Engineer: The target is Immunity protein 35 from Streptosporangiaceae: MIREQETSRLASMAAVAVAEQLQRELALHGITADVNNGYGLAVVSVWHGLVVWTNDDRFWWWAGWNDQRDRPVYAWQPTTDPKRAARRIAARYGDLLASAPKRR

The starting antibody Fv is: VH: EVQLVESGGGLVRPGRSLRLSCTVSGFTNGGARISWVRQAPGKGLEWISFIRNKARGGTKEYAASVKGRFTISRDDSKNIAYLQMNSLKTEDTAVYYCTRKSMYDDPDDDDTMKNVWGQGTTVTVSS VL: DIQMTQSPSSLSASVGDRVTITCRTSQDVGWFLAWYQQKPGKAPKLLIFDADQRQTGVPSRFSGSGSGTVFTLTISSLQPEDFAAYYCQQDFLDPWTFGQGTRLEIK

Co-folded model of the target and the binder:
């Protein structure tokens, strides 16, 4: 118990650092995102339909659906290139906003 | 293509020290962590340490079995990583590999993430 | 740390056989699982990454499947060069851990 909580907290701290890098890069694209953490992961919440996870090694996010295999597709980017990650995530966000049902 | 070559292994007595080197050559993305993995004779693979790149502060992690005795470091200007092994024990006898991931392809195409491994350097700790 | 358990620990098979090796993880690792082949005196060679993606240059008889906590490596028709040790490895959470290995021997 205590060892697992300590290990998870330390891993989450590392993941938070890279998530905050992504948050800063997203701000350069005009996107304000929240960073949260838990269980060795960090989460960058861009929009209720777009959440980016990280484990300190990769960022990943839902990118669509594979109709032939009837399963979700995840895009990912190494955390070593948060600028490219932010560009790709910003593009995904724009696509999702363009496809989302509008509320009246 | 990225290549890794380990060096510095040898025969040493318990309680002594040894420094291993991992030389990285070929094309690199410059940002990947460098890891050390060892394999005792007839046994499986054991992760022992990694060091993050400079952009991540060069932070280091160790397995419990070596923490306090081993120190990992890197010199990116020379493309070398080091493993300083102090207070060696007979159970540290192993082949030591360095490894790292290479460049990623775009995930929209078939993704190829490579873990590139050196050929290993042998450390024997014996009285 | 995430524990990785392979089964079987050893296996004897003939050229032409279909072989399946299983890796079970102590917690959900999503698709963050790799398979390696290791021949005596050689470094491990990456076969499969991200659970089911074949590394460039790996023959099509090797395939991976699974997600979460149960993963399989399948060799559809064994060749003489496939007799080796096989390891699974997770890269979901630090530290990245390995299964204990499966030794595949010729019958």
């Amino acid at each position: 118990m205590i060892r697992e909580q300590e290990t998870s907290r330390l891993a989450s701290m590392a993941a938070v650092a890279v998530a905050e890098q992504l948050q800063r890069e997203l701000a350069l694209h005009g996107i304000t995102a929240d960073v949260n953490n838990g269980y060795g992961l960090a989460v960058v919440s861009v929009w209720h339909g777009l959440v980016v996870w990280t484990n300190d090694d990769r960022f990943w996010w839902w990118a669509g659906w594979n109709d032939q295999r009837d399963r979700p597709v995840y895009a990912w980017q190494p955390t070593t290139d948060p600028k490219r990650a932010a560009r790709r995530i910003a593009a995904r966000y724009g696509d999702l906003l363009a496809s989302a049902p509008k509320r009246r | 293509e990225v290549q890794l070559v380990e060096s510095g292994g040898g025969l040493v007595r318990p309680g002594r020290s040894l420094r291993l080197s991992c030389t990285v050559s070929g094309f690199t993305n410059g940002g990947a962590r460098i890891s050390w993995v060892r394999q005792a004779p007839g046994k499986g693979l054991e992760w022992i340490s990694f060091i993050r790149n400079k952009a991540r502060g060069g932070t280091k992690e160790y397995a419990a079995s070596v923490k306090g005795r081993f120190t990992i470091s890197r010199d990116d200007s020379k493309n070398i990583a080091y493993l300083q092994m102090n207070s060696l024990k007979t159970e540290d006898t192993a082949v030591y590999y360095c490894t790292r991931k290479s460049m990623y392809d775009d995930p929209d195409d078939d993704d190829t993430m490579k873990n590139v491994w050196g050929q290993g350097t042998t450390v024997t700790v014996s009285s | 740390d995430i524990q990785m358990t392979q089964s079987p620990s050893s296996l004897s098979a003939s050229v032409g056989d279909r072989v399946t090796i299983t890796c079970r993880t102590s917690q959900d690792v999503g698709w963050f699982l790799a398979w390696y082949q290791q021949k005596p005196g050689k470094a491990p060679k990456l076969l499969i990454f991200d659970a089911d993606q074949r590394q460039t240059g790996v023959p099509s008889r090797f395939s991976g499947s699974g997600s979460g906590t149960v993963f399989t490596l399948t060799i559809s028709s064994l060749q003489p060069e496939d007799f080796a040790a096989y390891y699974c490895q997770q890269d979901f959470l630090d530290p990245w851990t390995f299964g204990q290995g499966t030794r595949l021997e010729i019958k």

Analyst: Every structure and outcome here is a prediction, and none rests on a binding measurement.

Engineer: The first round pairs H:Arg52Asn with H:Lys101His. What do the original residues touch?

Analyst: They form salt bridges with the target's Asp56 and Asp57, respectively, and H:Lys101 also lies near Arg58. (H: and L: mark the antibody chains, each numbered sequentially; unprefixed residues are the target's.) Predicted binding is greatly reduced, and the variant has no reliable pose. Removing two positive charges from an acidic loop is the likely cause, though their shares are unknown.

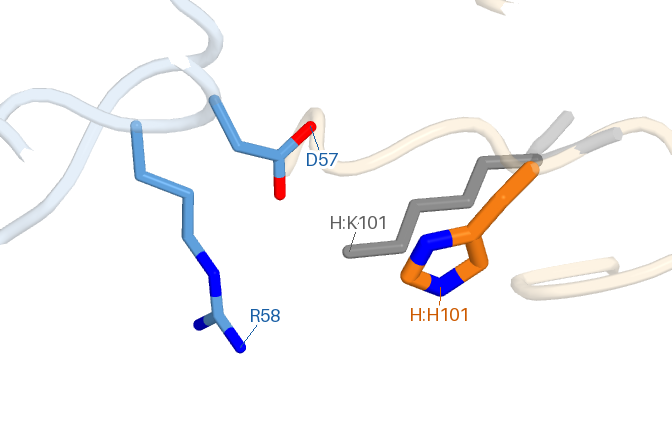
H:Lys101His overlaid on the earlier pose near Asp57 and Arg58, with the old side chain gray, the new one orange and target residues blue. These views use one predicted model apiece and draw its polar contacts as dashes; the description keeps to bonds found in a majority of the models.

Engineer: What about L:Trp31Tyr with L:Asp52Leu?

Analyst: L:Trp31 rests against Trp60 and Tyr74, while L:Asp52 pairs with Arg71. This is a much poorer predicted binder, again with an uncertain placement. A smaller ring and a lost salt bridge could each contribute. The starting design remains the current lead.

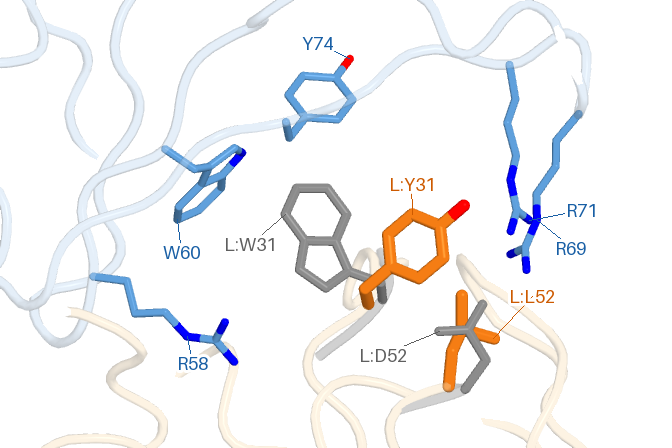
L:Trp31Tyr and L:Asp52Leu overlaid on the earlier pose, with Arg58, Trp60, Arg69, Arg71 and Tyr74.

Engineer: And H:Met103Tyr with H:Asp105Val, in CDR-H3?

Analyst: Neither original residue has a lasting target contact. The variant is expected to be a stronger binder and becomes the current lead. H:Tyr103 lies against Pro78, H:Val105 makes no steady contact, and H:Asp111 gains a salt bridge with Arg84. Aromatic rings pack well on proline, which may help, but the mutations aren't separated.

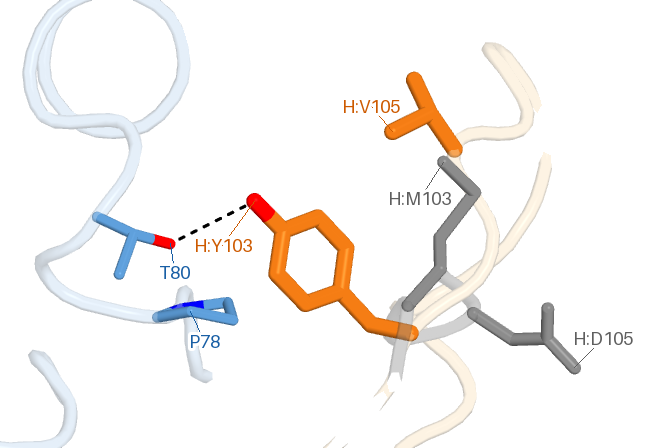
H:Met103Tyr and H:Asp105Val with the target's Pro78 and Thr80.

Engineer: How does H:Tyr103Phe with L:Phe32Pro fare?

Analyst: The tyrosine touches Pro78, and the CDR-L1 phenylalanine covers Arg58 and Trp60. Predicted binding is reduced, so both are kept. H:Phe103 still reaches Pro78 and adds Trp76, but L:Pro32 loses hold of the target, and L:Asp91 loses its backbone hydrogen bond to Asn55. Proline is the likelier culprit, since it offers little reach and constrains the loop.

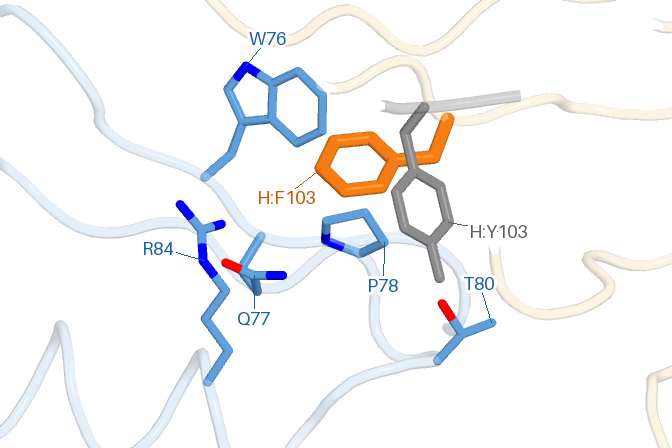
H:Tyr103Phe with the target's Trp76, Gln77, Pro78, Thr80 and Arg84.

Engineer: Suppose L:Phe32Met is combined with L:Gly30Phe.

Analyst: L:Phe32 sits on Arg58 and Trp60, and the glycine has no stable contact. The result is a better predicted binder, and both mutations enter the current lead. L:Phe30 spans Trp53, Trp60 and Tyr74, L:Met32 retains Trp60, and L:Trp31 now reaches Trp76. Covering more of this aromatic face plausibly explains the gain, perhaps helped by methionine's flexibility.

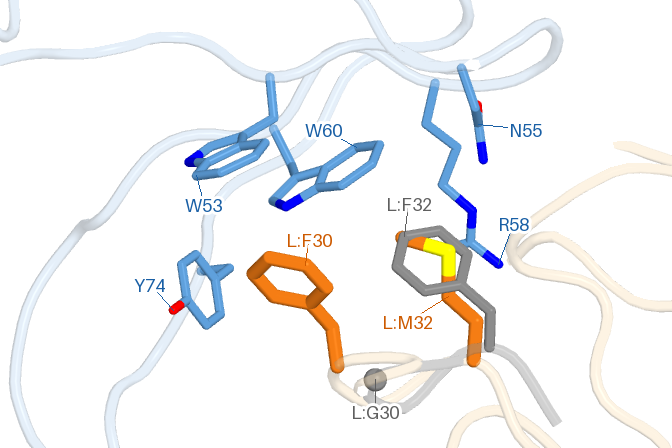
L:Phe32Met and L:Gly30Phe with the target's Trp53, Asn55, Arg58, Trp60 and Tyr74.

Engineer: What does L:Leu93Trp do by itself?

Analyst: This CDR-L3 leucine nestles against Gly40 and Leu41. With tryptophan, the design is expected to be a far weaker binder. The new ring touches Leu41 but not Gly40, and hydrogen bonds gained by the heavy chain don't compensate. The indole may be too bulky to settle against that loop.

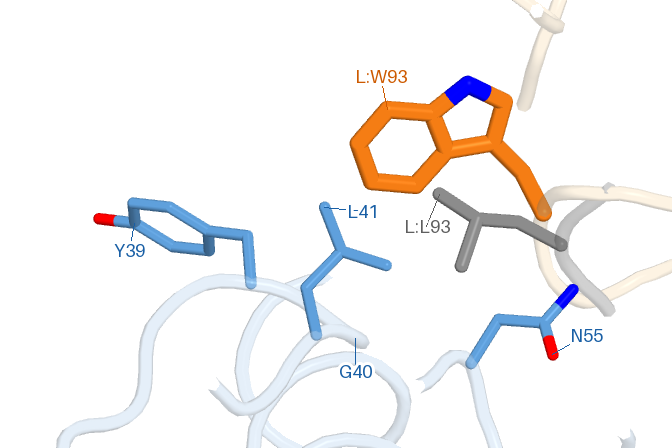
L:Leu93Trp with the target's Tyr39, Gly40, Leu41 and Asn55.

Engineer: And next door, L:Phe92Val?

Analyst: The phenylalanine contacts Leu41 and Trp60, and its backbone hydrogen-bonds to Asn55. Predicted binding is improved, making this the current lead. Valine keeps Trp60 and the hydrogen bond, while L:Phe30 takes over Leu41 and L:Met32 reaches Arg58. The smaller side chain apparently lets its neighbors fit better, even though H:Arg56 loses its salt bridge with Asp56.

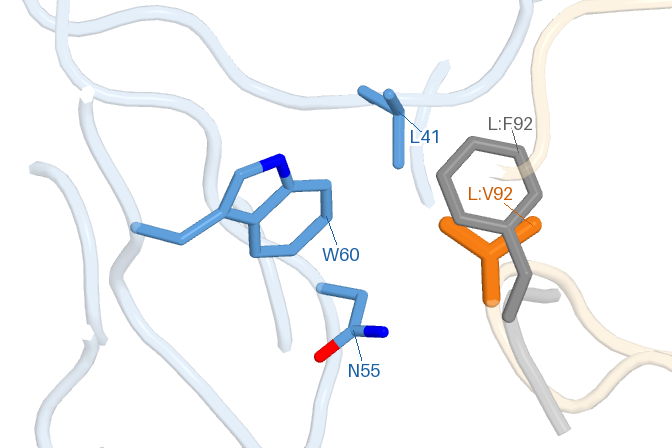
L:Phe92Val with the target's Leu41, Asn55 and Trp60.

Engineer: What comes of H:Asp111Leu with H:Thr112Leu?

Analyst: Both original residues only graze Trp76. Predicted binding is essentially unchanged, so the current lead stands. H:Leu111 meets Trp76, Gln77 and Pro78, while H:Leu112 stays peripheral. However, H:Tyr103 loses Trp76 and H:Met113 loses Pro78, so the loop seems merely to trade contacts.

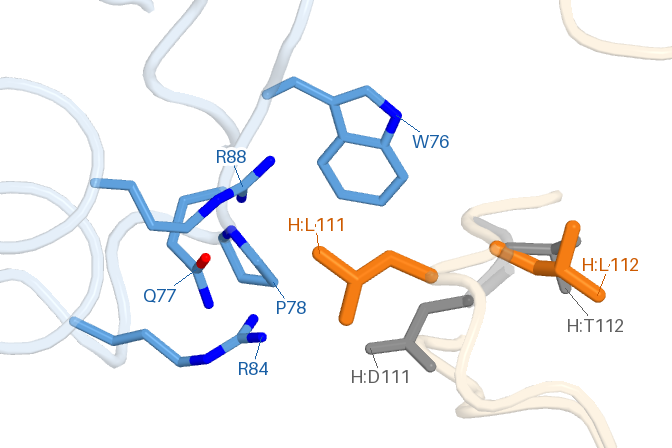
H:Asp111Leu and H:Thr112Leu with the target's Trp76, Gln77, Pro78, Arg84 and Arg88.

Engineer: Take H:Tyr103Met with L:Trp31Met.

Analyst: In the current lead, the tyrosine touches Trp76 and Pro78, and the tryptophan spans Arg58, Trp60, Tyr74 and Trp76. The variant is about as good a predicted binder and isn't adopted. H:Met103 keeps only Pro78, and L:Met31 only Tyr74. The contacts don't explain this tolerance, but neither ring appears essential.

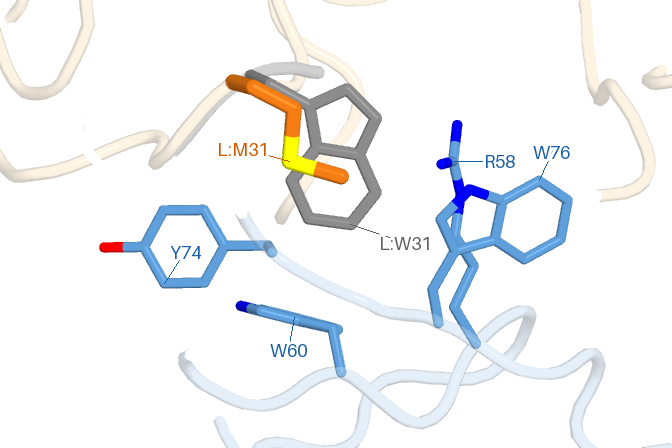
L:Trp31Met with the target's Arg58, Trp60, Tyr74 and Trp76.

Engineer: How about L:Phe30Val with L:Pro95Leu?

Analyst: L:Phe30 covers Leu41, Trp53, Trp60 and Tyr74, whereas the proline just brushes Arg9. The pair gives a poorer predicted binder. Valine misses Leu41 and Trp53, and L:Leu95 has no lasting contact. Valine is probably too short for this patch, although replacing proline could also disturb CDR-L3.

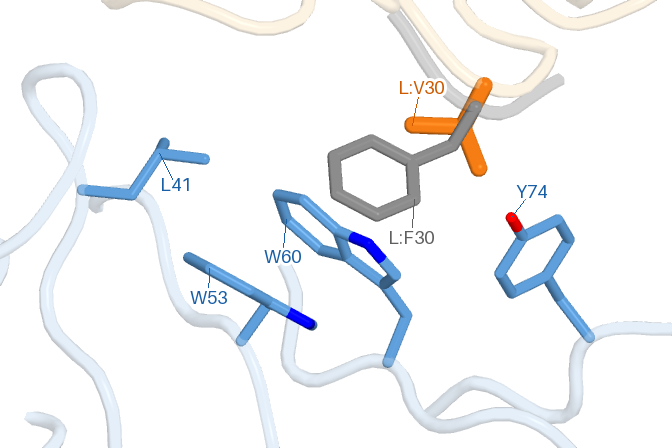
L:Phe30Val with the target's Leu41, Trp53, Trp60 and Tyr74.

Engineer: And H:Asp111Tyr with L:Leu93Ile?

Analyst: The aspartate skims Trp76, and the leucine lies on Gly40 and Leu41. Predicted binding hardly moves, and neither mutation is kept. Isoleucine preserves both contacts. H:Tyr111 lies along Trp76, Gln77 and Pro78 and hydrogen-bonds to Gln77 and Arg84. Those gains may be offset as H:Tyr103 loses Trp76 and H:Arg33 loses a salt bridge with Asp57.

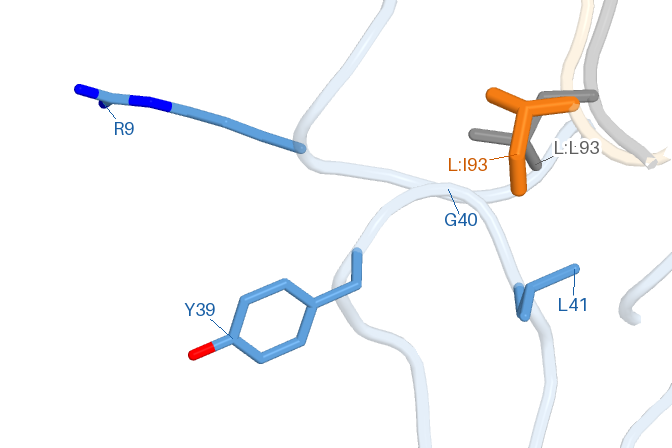
L:Leu93Ile with the target's Arg9, Tyr39, Gly40 and Leu41.

Engineer: What about L:Leu93Phe alone?

Analyst: Again the leucine's partners are Gly40 and Leu41. The design is expected to bind about as well as the current lead, which stays. Phenylalanine touches both residues, though the bridge from H:Arg33 to Asp57 disappears. The site seems to accept a single ring, but not tryptophan's fused pair.

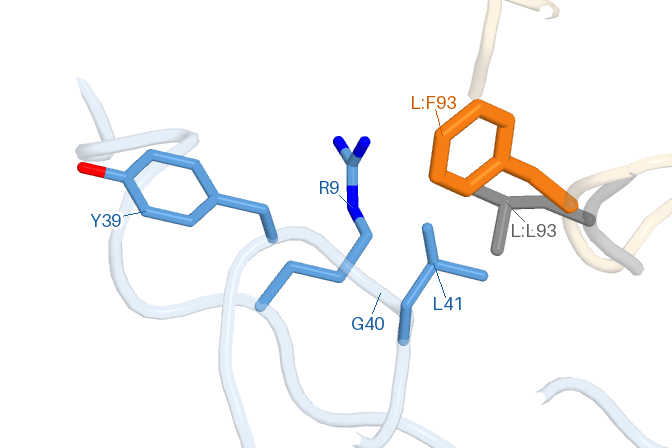
L:Leu93Phe with the target's Arg9, Tyr39, Gly40 and Leu41.

Engineer: What happens with L:Phe30Leu and L:Asp52Lys?

Analyst: The phenylalanine covers Leu41, Trp53, Trp60 and Tyr74, and the CDR-L2 aspartate now pairs with both Arg69 and Arg71. Predicted binding is sharply reduced. Leucine retains only Trp60, and lysine puts a positive charge beside the two arginines. Lost packing and repulsion probably both contribute.

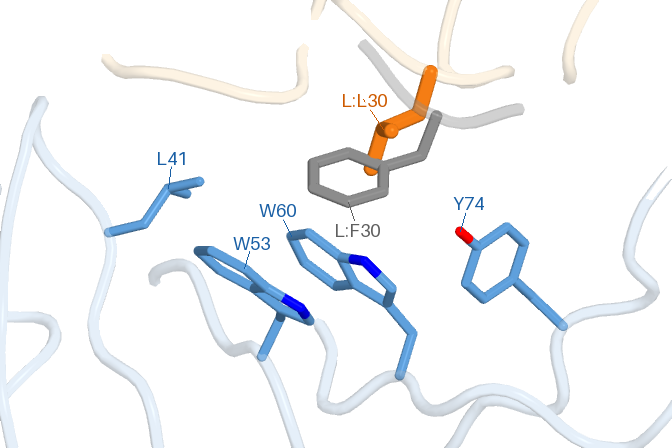
L:Phe30Leu with the target's Leu41, Trp53, Trp60 and Tyr74.

Engineer: And H:Arg56Thr, in CDR-H2?

Analyst: That arginine leans on Val18 and hydrogen-bonds to Thr79, including its backbone. Predicted binding is much the same, so the current lead is retained. Threonine touches Ala14 instead. Either this compensates, or the arginine's contacts contribute little.

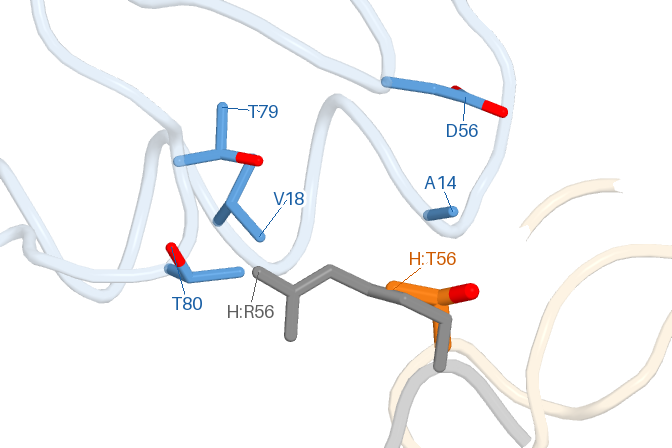
H:Arg56Thr with the target's Ala14, Val18, Asp56, Thr79 and Thr80.

Engineer: Consider H:Asp111Phe with L:Trp31Phe.

Analyst: The aspartate has only a glancing contact with Trp76, while the tryptophan touches Arg58, Trp60, Tyr74 and Trp76. This is neither a better nor a poorer predicted binder, and it isn't carried forward. L:Phe31 keeps the same partners. H:Phe111 meets Trp76, Gln77, Pro78 and Arg84, but again seems to displace H:Tyr103 from Trp76 and H:Met113 from Pro78.

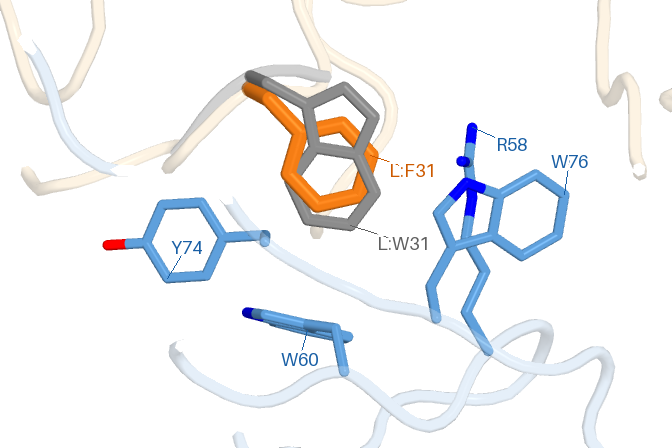
L:Trp31Phe with the target's Arg58, Trp60, Tyr74 and Trp76.

Engineer: How does H:Lys101Pro with L:Trp31Gly turn out?

Analyst: The lysine lies against Asp57 and forms a salt bridge with it, and the tryptophan has the partners just named. The variant is expected to be a weaker binder. Neither replacement holds a target contact. The loss could reflect the missing charge, the missing hydrophobic side chain, or altered loop shapes.

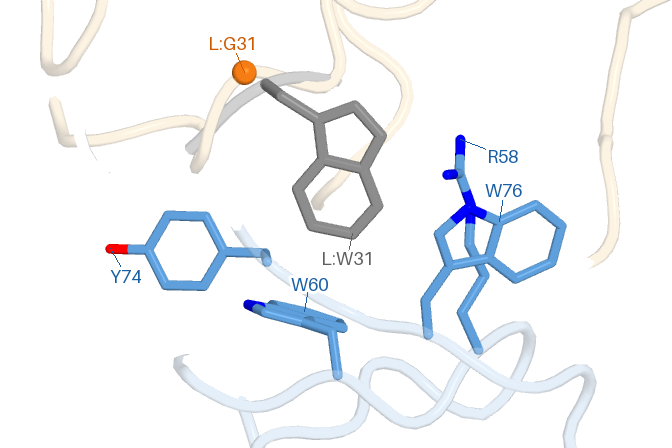
L:Trp31Gly with the target's Arg58, Trp60, Tyr74 and Trp76.

Engineer: What about L:Met32Trp?

Analyst: Methionine rests on Arg58 and Trp60. Tryptophan makes a much poorer predicted binder. It keeps both contacts and adds Trp76, but L:Trp31 loses Arg58 and Trp76. Arg58 also exchanges its salt bridge with L:Asp50 for one with L:Asp91, which now lies near the like-charged Asp57. The large ring probably crowds its neighbors.

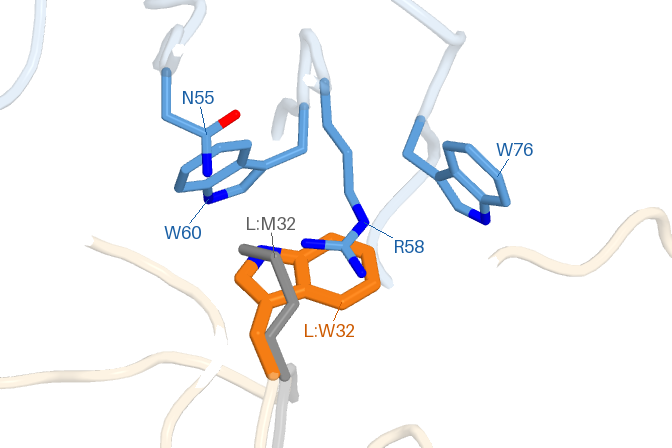
L:Met32Trp with the target's Asn55, Arg58, Trp60 and Trp76.

Engineer: And H:Tyr103Phe with L:Val92Tyr?

Analyst: H:Tyr103 touches Trp76 and Pro78, while the valine contacts Trp60 and bonds through its backbone to Asn55. Predicted binding is reduced. H:Phe103 keeps both partners. L:Tyr92 adds Leu41, but L:Phe30 loses Leu41 and Trp53, and L:Met32 loses Arg58. This roughly reverses the changes seen with L:Phe92Val, suggesting crowding, though the missing hydroxyl at H:103 may also matter.

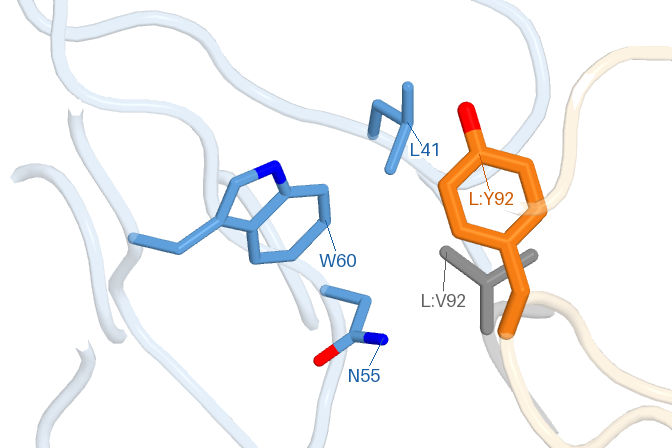
L:Val92Tyr with the target's Leu41, Asn55 and Trp60.

Engineer: Which design is best overall?

Analyst: The current lead, carrying H:Met103Tyr, H:Asp105Val, L:Gly30Phe, L:Phe32Met and L:Phe92Val. It is a far better predicted binder than the start, with a confidently modelled interface. Its sequence is: VH: EVQLVESGGGLVRPGRSLRLSCTVSGFTNGGARISWVRQAPGKGLEWISFIRNKARGGTKEYAASVKGRFTISRDDSKNIAYLQMNSLKTEDTAVYYCTRKSYYVDPDDDDTMKNVWGQGTTVTVSS VL: DIQMTQSPSSLSASVGDRVTITCRTSQDVFWMLAWYQQKPGKAPKLLIFDADQRQTGVPSRFSGSGSGTVFTLTISSLQPEDFAAYYCQQDVLDPWTFGQGTRLEIK

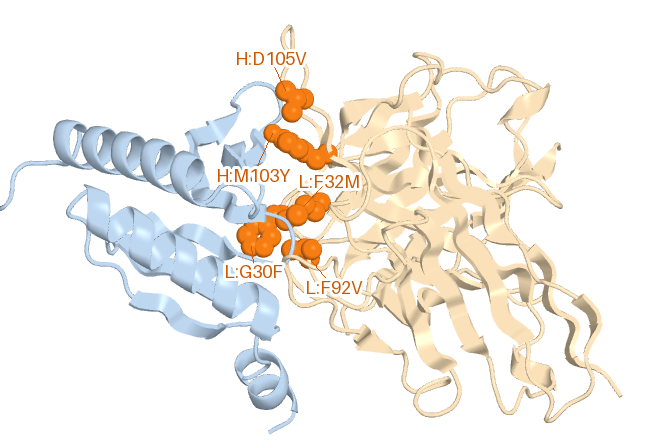
The final complex, with the target pale blue, the binder pale orange and side chains that differ from the start as orange spheres.

Engineer: So what does this target want from a binder?

Analyst: The predictions favor well-fitted hydrophobic cover over Leu41, Trp53, Trp60, Tyr74 and Trp76. That means phenylalanine at L:30, a sizeable hydrophobic residue at L:31, methionine at L:32 and a compact valine at L:92. Leucine, isoleucine or phenylalanine suits L:93 against Gly40 and Leu41, while H:Tyr103 and H:Met113 cover Trp76 and Pro78.

They also favor complementary charges, although that evidence comes from paired mutations. H:Arg33, H:Arg52 and H:Lys101 face Asp56 and Asp57, L:Asp50 faces Arg58, and L:Asp52 faces Arg69 and Arg71.

Avoid removing or reversing those charges, shrinking L:30, or stripping contacts with proline at L:32 or glycine at L:31, though these too appear only in pairs. The clearest warnings are tryptophan at L:32 or L:93 and a ring at L:92 beside L:Phe30. Extra bulk at H:111 brings no predicted gain, probably because a new contact helps little when it costs a neighbor its own.